# Reading a Binding Site Rich in Arginine: Worked Problems on One Antibody Interface

The target is a MerR family transcriptional regulator from Candidatus Edwardsbacteria; proteins of this family bind DNA and control transcription. The binder is an antibody Fv, a heavy-chain and a light-chain variable domain.

The site poses a mixed chemical problem. Several arginines bring positive charge, polar serines and glutamines lie among them, and greasy side chains such as leucine, isoleucine and methionine fill the gaps. A binder has to answer charge, polarity and hydrophobic surface within one footprint. Which kind of side chain belongs where is the subject of the problems below.

No laboratory measurements lie behind this text: the structures and the binding effects are all computational predictions. Whether any of these designs really binds is unknown.

Each mutant is built on the current lead, the best design so far, and compared with it. Residues are numbered sequentially along each chain as shown.

Target sequence: MPELHPQTPLYSISVAARLVGLHQQTLRMYERLGLVSPARISGRIRLYSQADIEEIEYIVYLVRVKRVNLAGVRLILEMVEDPRQTIDNLRKEHQAPIDAE

Starting design, the first current lead: VH: DVQLQESGPSLVKPSQTLSLTCSVTGDSVSSDDWSWIRKFPGNRLEYMGYVSYDGTTYYNPSLKSRISITRDTSKNQYYLDLNSVTTEDTATYYCANDMTDYWGQGTLVTVSA VL: DIVLTQSPATLSVTPGNSVSLSCRASQSVLEGLHWYQQKSHESPRLLIKYATQLQSGIPSRFSGSGSGTDFTLSINSVETEDFGMYFCQQQYENPLTFGGGTKLEIK

Folding the sequences together gives this model.
Amino acid sequence: MPELHPQTPLYSISVAARLVGLHQQTLRMYERLGLVSPARISGRIRLYSQADIEEIEYIVYLVRVKRVNLAGVRLILEMVEDPRQTIDNLRKEHQAPIDAE
Amino acid sequence: DVQLQESGPSLVKPSQTLSLTCSVTGDSVSSDDWSWIRKFPGNRLEYMGYVSYDGTTYYNPSLKSRISITRDTSKNQYYLDLNSVTTEDTATYYCANDMTDYWGQGTLVTVSA
Amino acid sequence: DIVLTQSPATLSVTPGNSVSLSCRASQSVLEGLHWYQQKSHESPRLLIKYATQLQSGIPSRFSGSGSGTDFTLSINSVETEDFGMYFCQQQYENPLTFGGGTKLEIK
Repeated sequence: MPELHPQTPLYSISVAARLVGLHQQTLRMYERLGLVSPARISGRIRLYSQADIEEIEYIVYLVRVKRVNLAGVRLILEMVEDPRQTIDNLRKEHQAPIDAE
Repeated sequence: DVQLQESGPSLVKPSQTLSLTCSVTGDSVSSDDWSWIRKFPGNRLEYMGYVSYDGTTYYNPSLKSRISITRDTSKNQYYLDLNSVTTEDTATYYCANDMTDYWGQGTLVTVSA
Repeated sequence: DIVLTQSPATLSVTPGNSVSLSCRASQSVLEGLHWYQQKSHESPRLLIKYATQLQSGIPSRFSGSGSGTDFTLSINSVETEDFGMYFCQQQYENPLTFGGGTKLEIK
């Protein structure tokens, strides 16, 4: 049976970083920020799937080429995953007070 | 507690290879990524490269493939070799871990005829 | 390469006053920016990682802010032990790069 489903954990952090052109500490930062969630093997080793690589490449494109800030990256990723829910969330935020003064 | 200490010559002649050792205590060389960083006269810092826990290396392209970073897990050390040095390579050389929260004391290397 | 521009180059301050040091990146590094202090004849000391995270053992008068391209290190009520060089560093993409530094000196 093929094991190359897009979600199959394949790449170490060092290999993943090379594939996407980032420092490996940036991939740890992406995980801390909730932008990517690699698998954990033996409770210690991060393994990135092909889907993770493609998501990271998309984030790199948004940041480097489109110059999107972190808030915009989060919003765009939400829209790709569930556009209807993202629009509903934005509507609720629009109705809320701007600042709690 | 992790400690790093650089060792090697303080004077190297032009065209020779600069070789430095970083001795690591308090952690295994195979459990982190380890970097070399240098500070030129005038306070300019340059990241030279690293060797990762899995043996993967990265070298700053500015060093034009003159650099090699290796490790010896049995001695708990990692090394810098910089080939074909010139006076522009005079700097204080530091070893550091990946997050750069542990630095060696630094060693001044002068390149002079 | 990502260029980090620190300003001012030198900042003179009377102890007890507060200061802010600026670091501007030539392209976004998101939160992948760190701050270091280096006193004469010492190794750099990490103060702030990932723009805002205060390192253990660093006094709470130090704080960091910013994301993307504009970052600030703030020192509230400067003490005499705070004088020295301050560097920012991006750890977003290789090659890692440092700013040119800000010298904090007594006024």

## The light-chain CDR3 loop

Problem: Light-chain residue 92 lies in CDR3. Should we expect Tyr92→Glu to leave predicted binding to the target intact, or to change it?

Solution: Change it, for the worse, and by a large predicted margin. In the lead, light-chain Tyr92 packs against target Leu22, Thr26, Met29 and Tyr30. It also hydrogen-bonds to Tyr30, while its backbone bonds to His23 and Thr26. The mutant's pose is too uncertain to show what Glu92 does instead. A plausible reason is that a charged, non-aromatic side chain suits this partly greasy pocket poorly. The starting design remains the lead.

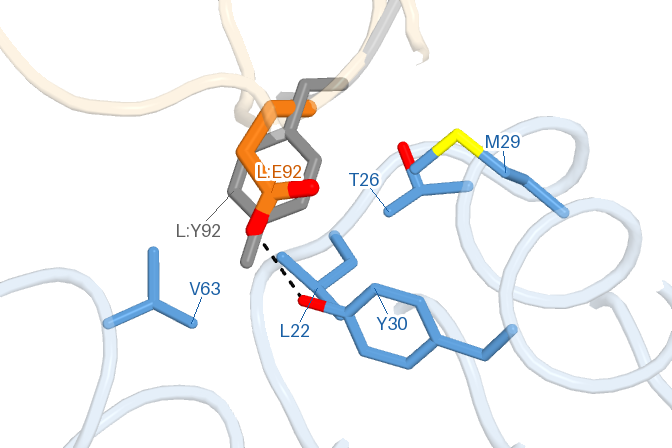
Light-chain Tyr92→Glu, with the old side chain in gray, the new one in orange and target residues Leu22, Thr26, Met29, Tyr30 and Val63 in blue. Dashes in these pictures mark polar contacts in a single prediction; the discussion ignores those that don't recur across predictions.

Problem: The next residue along the loop is light-chain Glu93. Is it correct to say that the Glu93→Asp mutant outperforms the current lead in predicted binding?

Solution: Incorrect; it is predicted to underperform by a wide margin. Glu93 forms a salt bridge with target Arg64 and packs on Leu22. Aspartate keeps the negative charge but is one carbon shorter, so lost reach is the likely problem. That stays an inference, because the mutant's own placement is not predicted reliably. Glu93 stays in the lead.

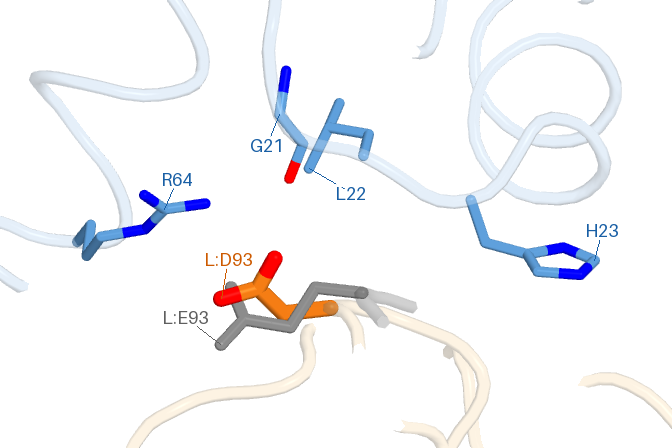
Light-chain Glu93→Asp, laid onto the earlier design's pose, with target residues Gly21, Leu22, His23 and Arg64.

## Across the heavy-chain CDR1 and CDR2 loops, and back to light-chain CDR3

Problem: Two heavy-chain acids change together, one in CDR1 and one in CDR2: Asp33→Asn/Asp54→Thr. Does this mutant bind the target more tightly than the current lead, as predicted?

Solution: No, predicted binding is essentially unchanged. In the lead, heavy-chain Asp33 hydrogen-bonds to target Gln24 and heavy-chain Asp54 to Ser14. Asn33 makes only slight contact with Gln24, and Thr54 holds no lasting contact. Elsewhere, heavy-chain Asp98 loses its salt bridge with Arg28 and light-chain Asn94 its packing on His23. These losses would suggest a weaker design, so the contacts do not explain the level result. The lead is not replaced.

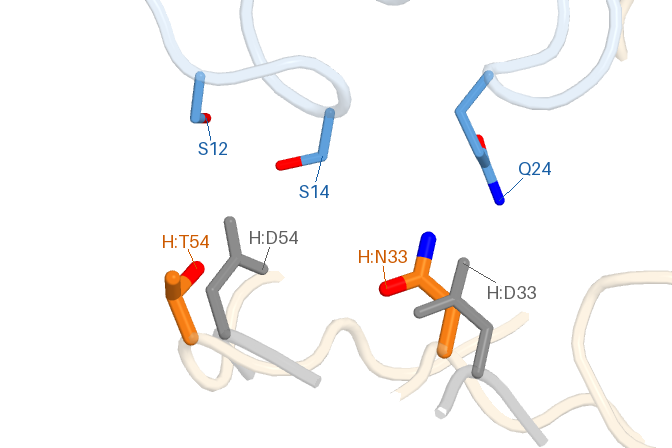
Heavy-chain Asp33→Asn/Asp54→Thr, with target residues Ser12, Ser14 and Gln24.

Problem: Back in light-chain CDR3, two neighbours change at once. Should we expect Tyr92→Phe/Glu93→Arg to leave predicted binding intact, or to change it?

Solution: Change it, for the worse, with a large predicted loss. The lead's Tyr92 covers Leu22, Thr26, Met29 and Tyr30, and its Glu93 pairs with Arg64. No trustworthy pose shows how the replacements sit. Phe92 keeps the aromatic ring, whereas Arg93 puts a positive charge where the lead had a negative one facing Arg64. Repulsion between like charges is a reasonable suspect, though this mutant cannot separate the two mutations. Both original residues are kept.

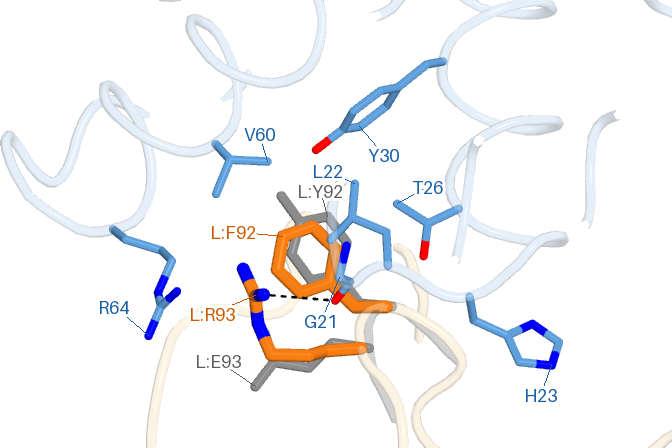
Light-chain Tyr92→Phe/Glu93→Arg, with target residues Gly21, Leu22, His23, Thr26, Tyr30, Val60 and Arg64.

Problem: Heavy-chain Asp54, in CDR2, now changes alone. Is it correct to say that the Asp54→Gly mutant outperforms the current lead in predicted binding?

Solution: Incorrect; it is predicted to underperform, plainly though not drastically. Asp54 hydrogen-bonds to target Ser14, and glycine has no side chain with which to do so. Losing that bond cannot be the whole story, since the Thr54 double mutant lost it too and held level. Perhaps some polar side chain is needed here, but the mutant's pose is too unsure to test the idea. Asp54 stays.

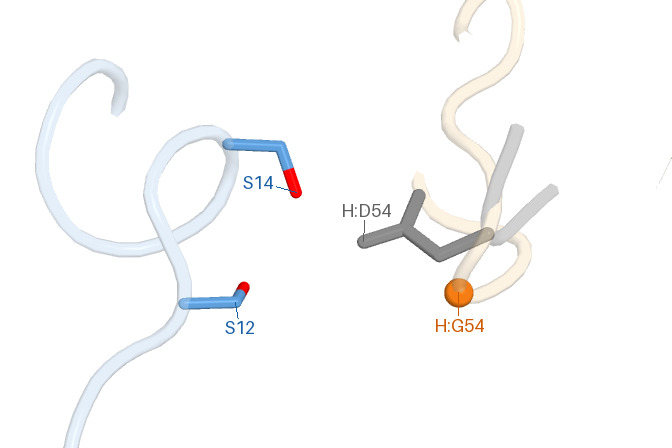
Heavy-chain Asp54→Gly, with target residues Ser12 and Ser14.

Problem: Two arginines enter light-chain CDR3 as Tyr92→Arg/Asn94→Arg. Does this mutant bind the target more tightly than the current lead, as predicted?

Solution: No; predicted binding is far weaker. Tyr92 gives up its aromatic packing and its bond to Tyr30, and Asn94 its packing on His23. Where the arginines settle cannot be read with confidence. Two added positive charges close to target Arg64 are a likely handicap, but the share belonging to each mutation is unknown. The lead is unchanged.

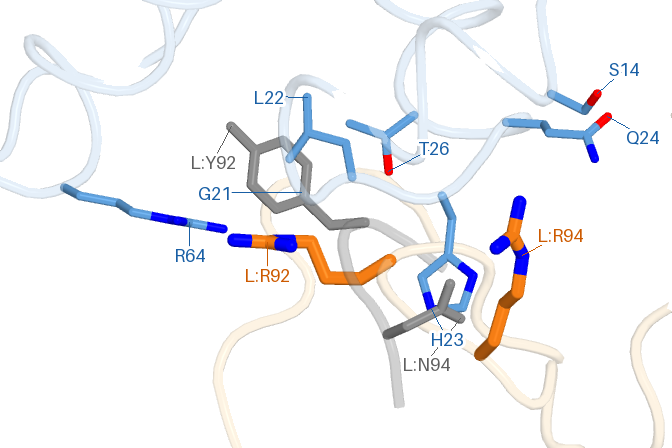
Light-chain Tyr92→Arg/Asn94→Arg, with target residues Ser14, Gly21, Leu22, His23, Gln24, Thr26 and Arg64.

Problem: One mutation in heavy-chain CDR1 joins one in light-chain CDR3. Should we expect heavy-chain Asp33→Glu/light-chain Leu96→Thr to leave predicted binding intact, or to change it?

Solution: Change it, for the better, by a clear predicted step. Heavy-chain Asp33 only hydrogen-bonds to Gln24. Glu33 packs on Gln24, hydrogen-bonds to Ser14 and forms a salt bridge with Arg28. Light-chain Leu96 packs on His23, a contact that nearly vanishes with Thr96, while light-chain Gln27 gains a hydrogen bond to Arg64. The longer acid's reach to Arg28 may well help, but the pair was tried together and the credit stays undivided. Both mutations are carried forward in a new lead.

## Light-chain CDR1 and CDR3 near His23 and Arg64

Problem: Ser28 is in light-chain CDR1 and Asn94 in CDR3. Is it correct to say that the Ser28→Asp/Asn94→Gln mutant outperforms the current lead in predicted binding?

Solution: Incorrect; it is predicted to underperform badly. Yet the contacts look healthy. The backbone of residue 28 still hydrogen-bonds to Arg64, Asp28 adds packing on Val63, and Gln94 packs on His23 as Asn94 did. Nothing in these contacts accounts for the size of the loss, and the two mutations are not separated. Neither is kept.

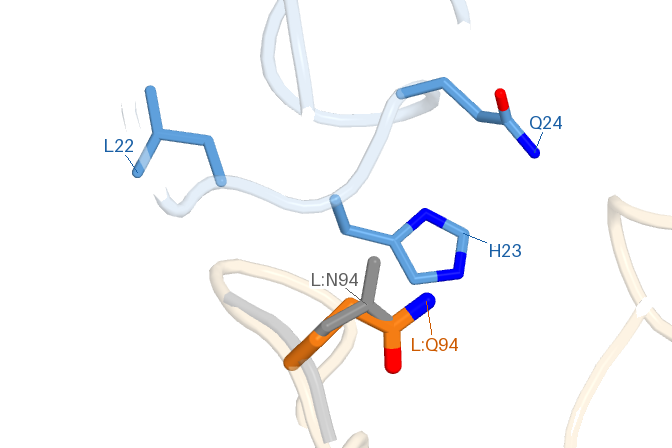
Light-chain Asn94→Gln, with target residues Leu22, His23 and Gln24.

Problem: Two small residues replace larger ones in light-chain CDR3. Does the Glu93→Ser/Asn94→Ser mutant bind the target more tightly than the current lead, as predicted?

Solution: No; predicted binding is much weaker. The lead's Glu93 holds a salt bridge with Arg64, and Asn94 packs on His23. Serine is shorter than either and carries no charge, so both contacts are probably compromised. The prediction gives no dependable view of the new arrangement, and the blame cannot be divided. The lead keeps Glu93 and Asn94.

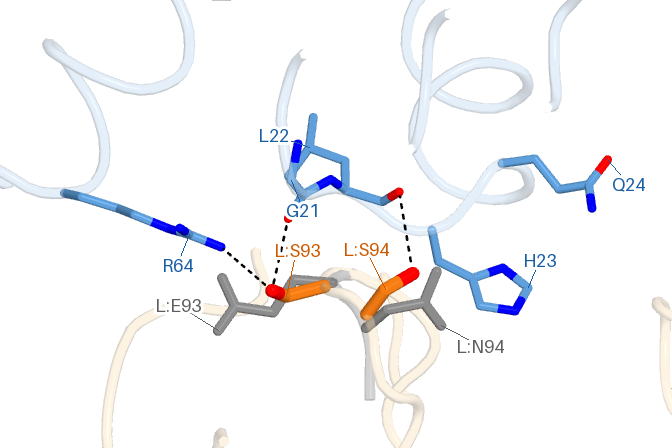
Light-chain Glu93→Ser/Asn94→Ser, with target residues Gly21, Leu22, His23, Gln24 and Arg64.

Problem: Light-chain Asn94 now changes by itself. Should we expect Asn94→Thr to leave predicted binding intact, or to change it?

Solution: Change it, for the worse, by a plain predicted margin. Thr94 still packs on target His23, so the direct contact survives. Further away, heavy-chain Asp98 loses its salt bridge with Arg28, but that same loss accompanied a level result earlier. The contacts therefore give only a weak explanation. Asn94 remains in the lead.

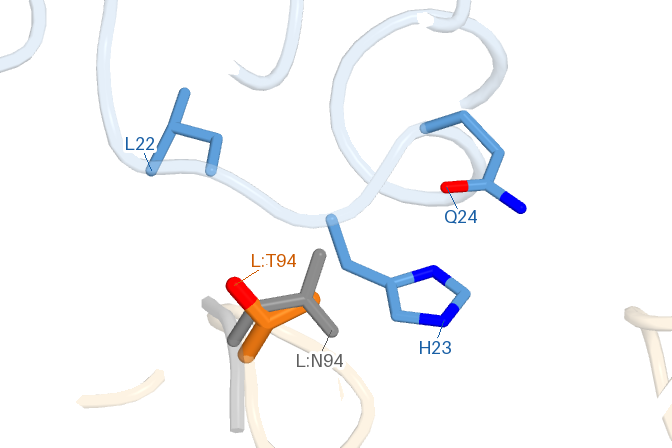
Light-chain Asn94→Thr, with target residues Leu22, His23 and Gln24.

Problem: Light-chain residues 92 and 93 change together once more, as Tyr92→Phe/Glu93→Gln. Is it correct to say that this mutant outperforms the current lead in predicted binding?

Solution: Correct; it is predicted to outperform the lead clearly. Phe92 keeps packing on Leu22 and Thr26, and its backbone still bonds to His23 and Thr26. It gives up contact with Met29, Tyr30 and Arg64, including the hydrogen bond to Tyr30. Gln93 trades the salt bridge with Arg64 for a hydrogen bond. Light-chain Asn94 gains a hydrogen bond to Gln24, while light-chain Gln27 and Ser28 lose their contacts with Arg64.

Phe92 also appeared in the failed Arg93 pair, which points to residue 93 as the likely difference. Glutamine matches glutamate in length and avoids arginine's positive charge. Both mutations enter the lead.

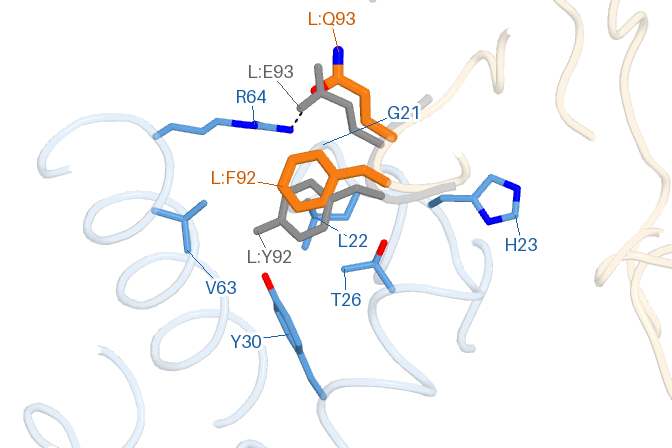
Light-chain Tyr92→Phe/Glu93→Gln, with target residues Gly21, Leu22, His23, Thr26, Tyr30, Val63 and Arg64.

## The heavy-chain CDR1 and CDR2 surface

Problem: Heavy-chain residue 33 in CDR1 returns to its original identity while CDR2 loses a tyrosine. Does the Glu33→Asp/Tyr53→Gly mutant bind the target more tightly than the current lead, as predicted?

Solution: No; predicted binding is far weaker. Glu33 packs on Gln24 and forms a salt bridge with Arg28, while Tyr53 packs on Ile13 and Ile45. Glycine offers no side chain to cover those isoleucines, and aspartate has less reach than glutamate. Either could contribute, but the pair does not say how much, and the mutant's pose is not secure. Glu33 and Tyr53 stay.

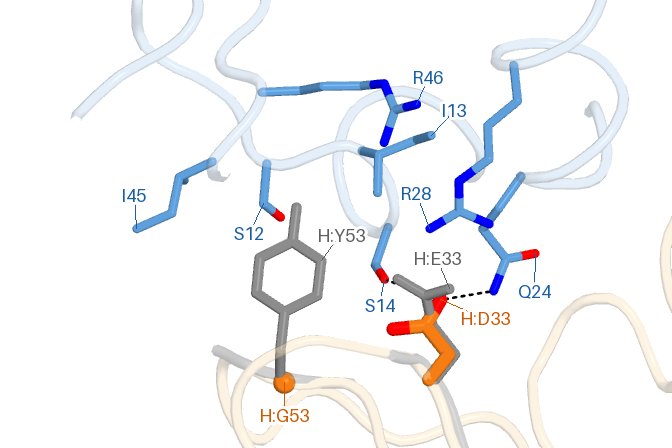
Heavy-chain Glu33→Asp/Tyr53→Gly, with target residues Ser12, Ile13, Ser14, Gln24, Arg28, Ile45 and Arg46.

Problem: Heavy-chain Asp32 is also in CDR1. Should we expect Asp32→Gly to leave predicted binding intact, or to change it?

Solution: Change it, for the worse, by a plain predicted margin. Asp32 forms a salt bridge with target Arg44, and Gly32 has no stable contact at all. Nearby, the Ser31 backbone loses its hydrogen bond to Arg44, Glu33 its packing on Gln24 and Tyr53 its packing on Ile13. A new hydrogen bond from Glu33 to Ser14 does not appear to compensate. Removing the negative charge opposite Arg44 is the likely cause. Asp32 is retained.

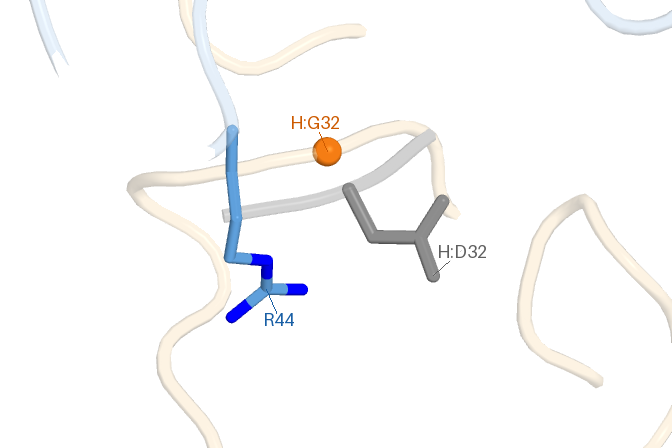
Heavy-chain Asp32→Gly, with target residue Arg44.

Problem: Heavy-chain Tyr58 lies in CDR2, towards the edge of the contact area. Is it correct to say that the Tyr58→Asp mutant outperforms the current lead in predicted binding?

Solution: Incorrect; it is predicted to underperform by a large margin. This is surprising, because Tyr58 only grazes target Arg18, and an acid might seem a good partner for an arginine. The mutant has no reliable pose, and the lead's contacts do not explain so heavy a loss. Tyr58 stays in place.

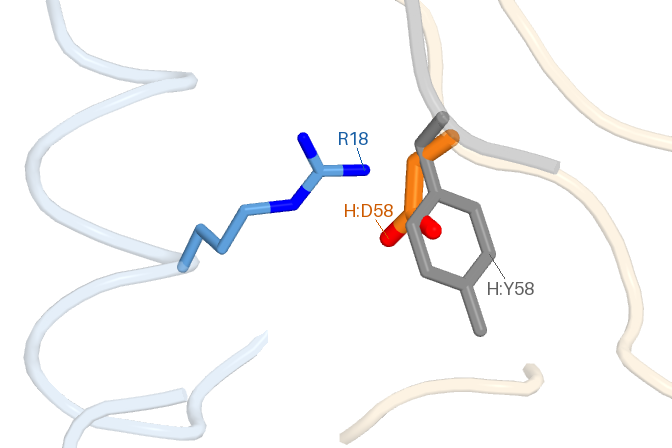
Heavy-chain Tyr58→Asp, with target residue Arg18.

## Fine adjustments and polar anchors in both chains

Problem: Light-chain residue 96, at the end of CDR3, is now threonine. Does the Thr96→Ala mutant bind the target more tightly than the current lead, as predicted?

Solution: Yes, it is predicted to bind more tightly, by a clear step. Both Thr96 and Ala96 make only marginal contact with His23, so the direct view shows little difference. Elsewhere, heavy-chain Tyr53 gains a hydrogen bond to the backbone of Arg46, and the heavy-chain Ser31 backbone loses one to Arg44. This exchange does not settle the cause. Ala96 joins the lead.

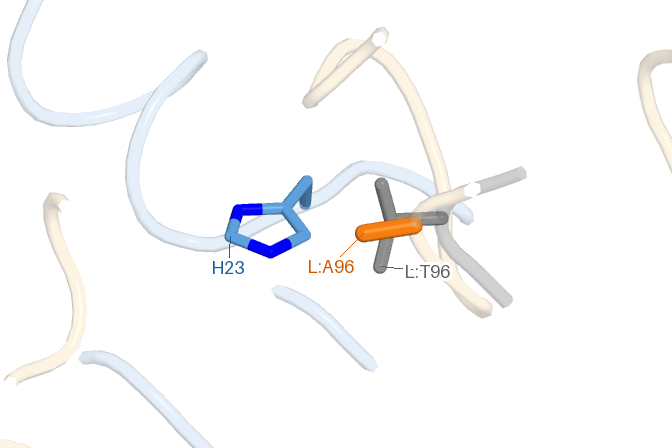
Light-chain Thr96→Ala, with target residue His23.

Problem: Heavy-chain Ser31, in CDR1, is replaced by a longer polar residue. Should we expect Ser31→Gln to leave predicted binding intact, or to change it?

Solution: Change it, for the better, again by a clear predicted step. Ser31 has only a faint contact with Arg44, whereas Gln31 packs on target Ile45. The larger side chain probably covers surface that serine leaves open. Meanwhile, heavy-chain Asp32 gains a salt bridge with Arg28 as heavy-chain Asp98 loses its own, so that arginine keeps an acidic partner. Gln31 is carried forward.

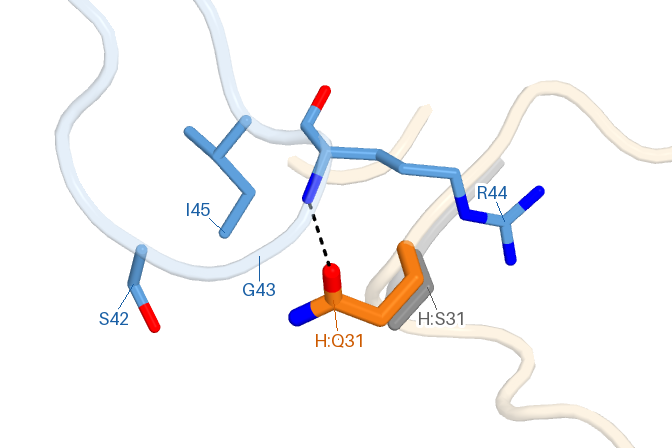
Heavy-chain Ser31→Gln, with target residues Ser42, Gly43, Arg44 and Ile45.

Problem: Two light-chain residues change, Tyr50 in CDR2 and Gln91 in CDR3. Is it correct to say that the Tyr50→Asn/Gln91→Thr mutant outperforms the current lead in predicted binding?

Solution: Incorrect; it is predicted to underperform, by a plain margin. Light-chain Tyr50 hydrogen-bonds to Gln25, both side chain and backbone, and to Arg32, and it packs on Met29 and Arg32. Asn50 retains only a trace of contact with those last two. Thr91 keeps what Gln91 had: packing on His23 and Gln25, and a backbone hydrogen bond to Thr26. The smaller, non-aromatic residue at 50 is thus the likelier weakness, though the pair does not prove it. The lead stands.

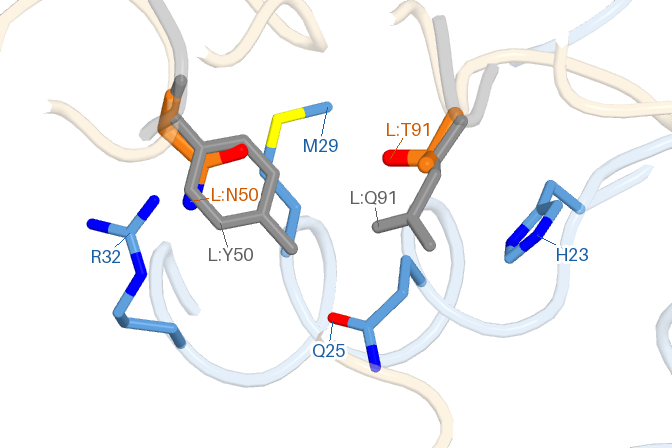
Light-chain Tyr50→Asn/Gln91→Thr, with target residues His23, Gln25, Met29 and Arg32.

Problem: The tyrosine at position 50 of the heavy chain, in CDR2, changes together with light-chain Gln91. Does the heavy-chain Tyr50→Phe/light-chain Gln91→Leu mutant bind the target more tightly than the current lead, as predicted?

Solution: No; predicted binding is far weaker. Heavy-chain Phe50 still packs on Ser14 and Gln24 but loses the hydrogen bond to Ser14, as expected without tyrosine's hydroxyl. Leu91 preserves the contacts of Gln91. Around them, Gln31 leaves Ile45, and Arg28 exchanges its salt bridge with Glu33 for one with heavy-chain Asp98. The lost polar bond may matter, but the pair is not resolved and the contacts hardly justify so large a drop. Neither mutation is adopted.

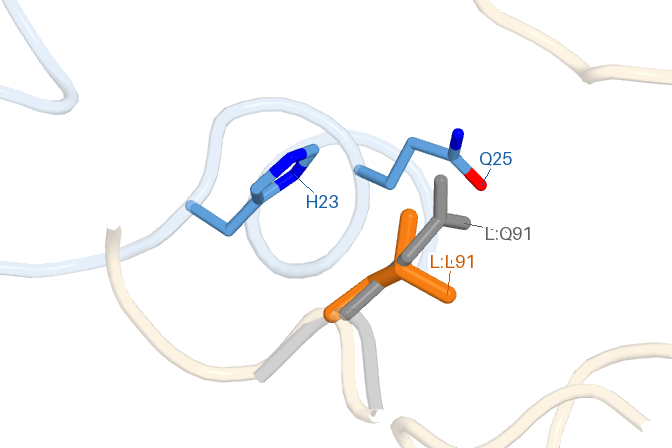
Light-chain Gln91→Leu, with target residues His23 and Gln25.

The last lead is therefore the best design overall, and it is predicted to bind far better than the start. It carries heavy-chain Ser31→Gln/Asp33→Glu and light-chain Tyr92→Phe/Glu93→Gln/Leu96→Ala.

Final design: VH: DVQLQESGPSLVKPSQTLSLTCSVTGDSVSQDEWSWIRKFPGNRLEYMGYVSYDGTTYYNPSLKSRISITRDTSKNQYYLDLNSVTTEDTATYYCANDMTDYWGQGTLVTVSA VL: DIVLTQSPATLSVTPGNSVSLSCRASQSVLEGLHWYQQKSHESPRLLIKYATQLQSGIPSRFSGSGSGTDFTLSINSVETEDFGMYFCQQQFQNPATFGGGTKLEIK

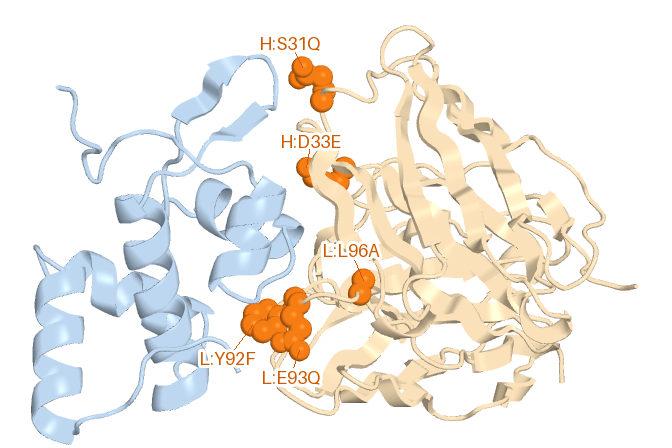
The whole final complex, with the target in pale blue, the binder in pale orange and the side chains that differ from the start as orange spheres.

## What this site asks of a binder

The predictions favor a heavy chain that brings acids to the arginines. Asp32 faces Arg28 and Arg44, and replacing it with glycine costs predicted binding. Glu33 reaches Arg28 and Gln24, although its benefit was only ever tested alongside other mutations. Gln31 adds cover over Ile45. Tyr53 lies over Ile13 and Ile45, and heavy-chain Tyr50 joins packing to a hydrogen bond with Ser14; both look worth keeping, on evidence from paired mutations. Position 54 tolerates threonine in one pair but not glycine alone. Tyr58 should stay, for reasons the contacts do not reveal.

In the light chain, position 92 favors an aromatic residue against Leu22 and Thr26; the charged replacements fare badly. Position 93 favors a side chain of glutamate's or glutamine's length facing Arg64. Aspartate is too costly there, and the pairs containing serine or arginine also fail. Asn94 is best left alone, since every replacement tried lowers predicted binding, though only threonine was tested by itself. A small residue suits position 96, with alanine predicted better than threonine. Light-chain Tyr50 appears to be a useful anchor on Gln25, Met29 and Arg32, and Gln91 has no proven substitute.

What to avoid follows from this: extra positive charge beside Arg64, shortened side chains where reach matters, and glycine at heavy-chain contact positions. A preserved contact is no guarantee either, as several mutants here keep theirs and are still predicted to bind worse.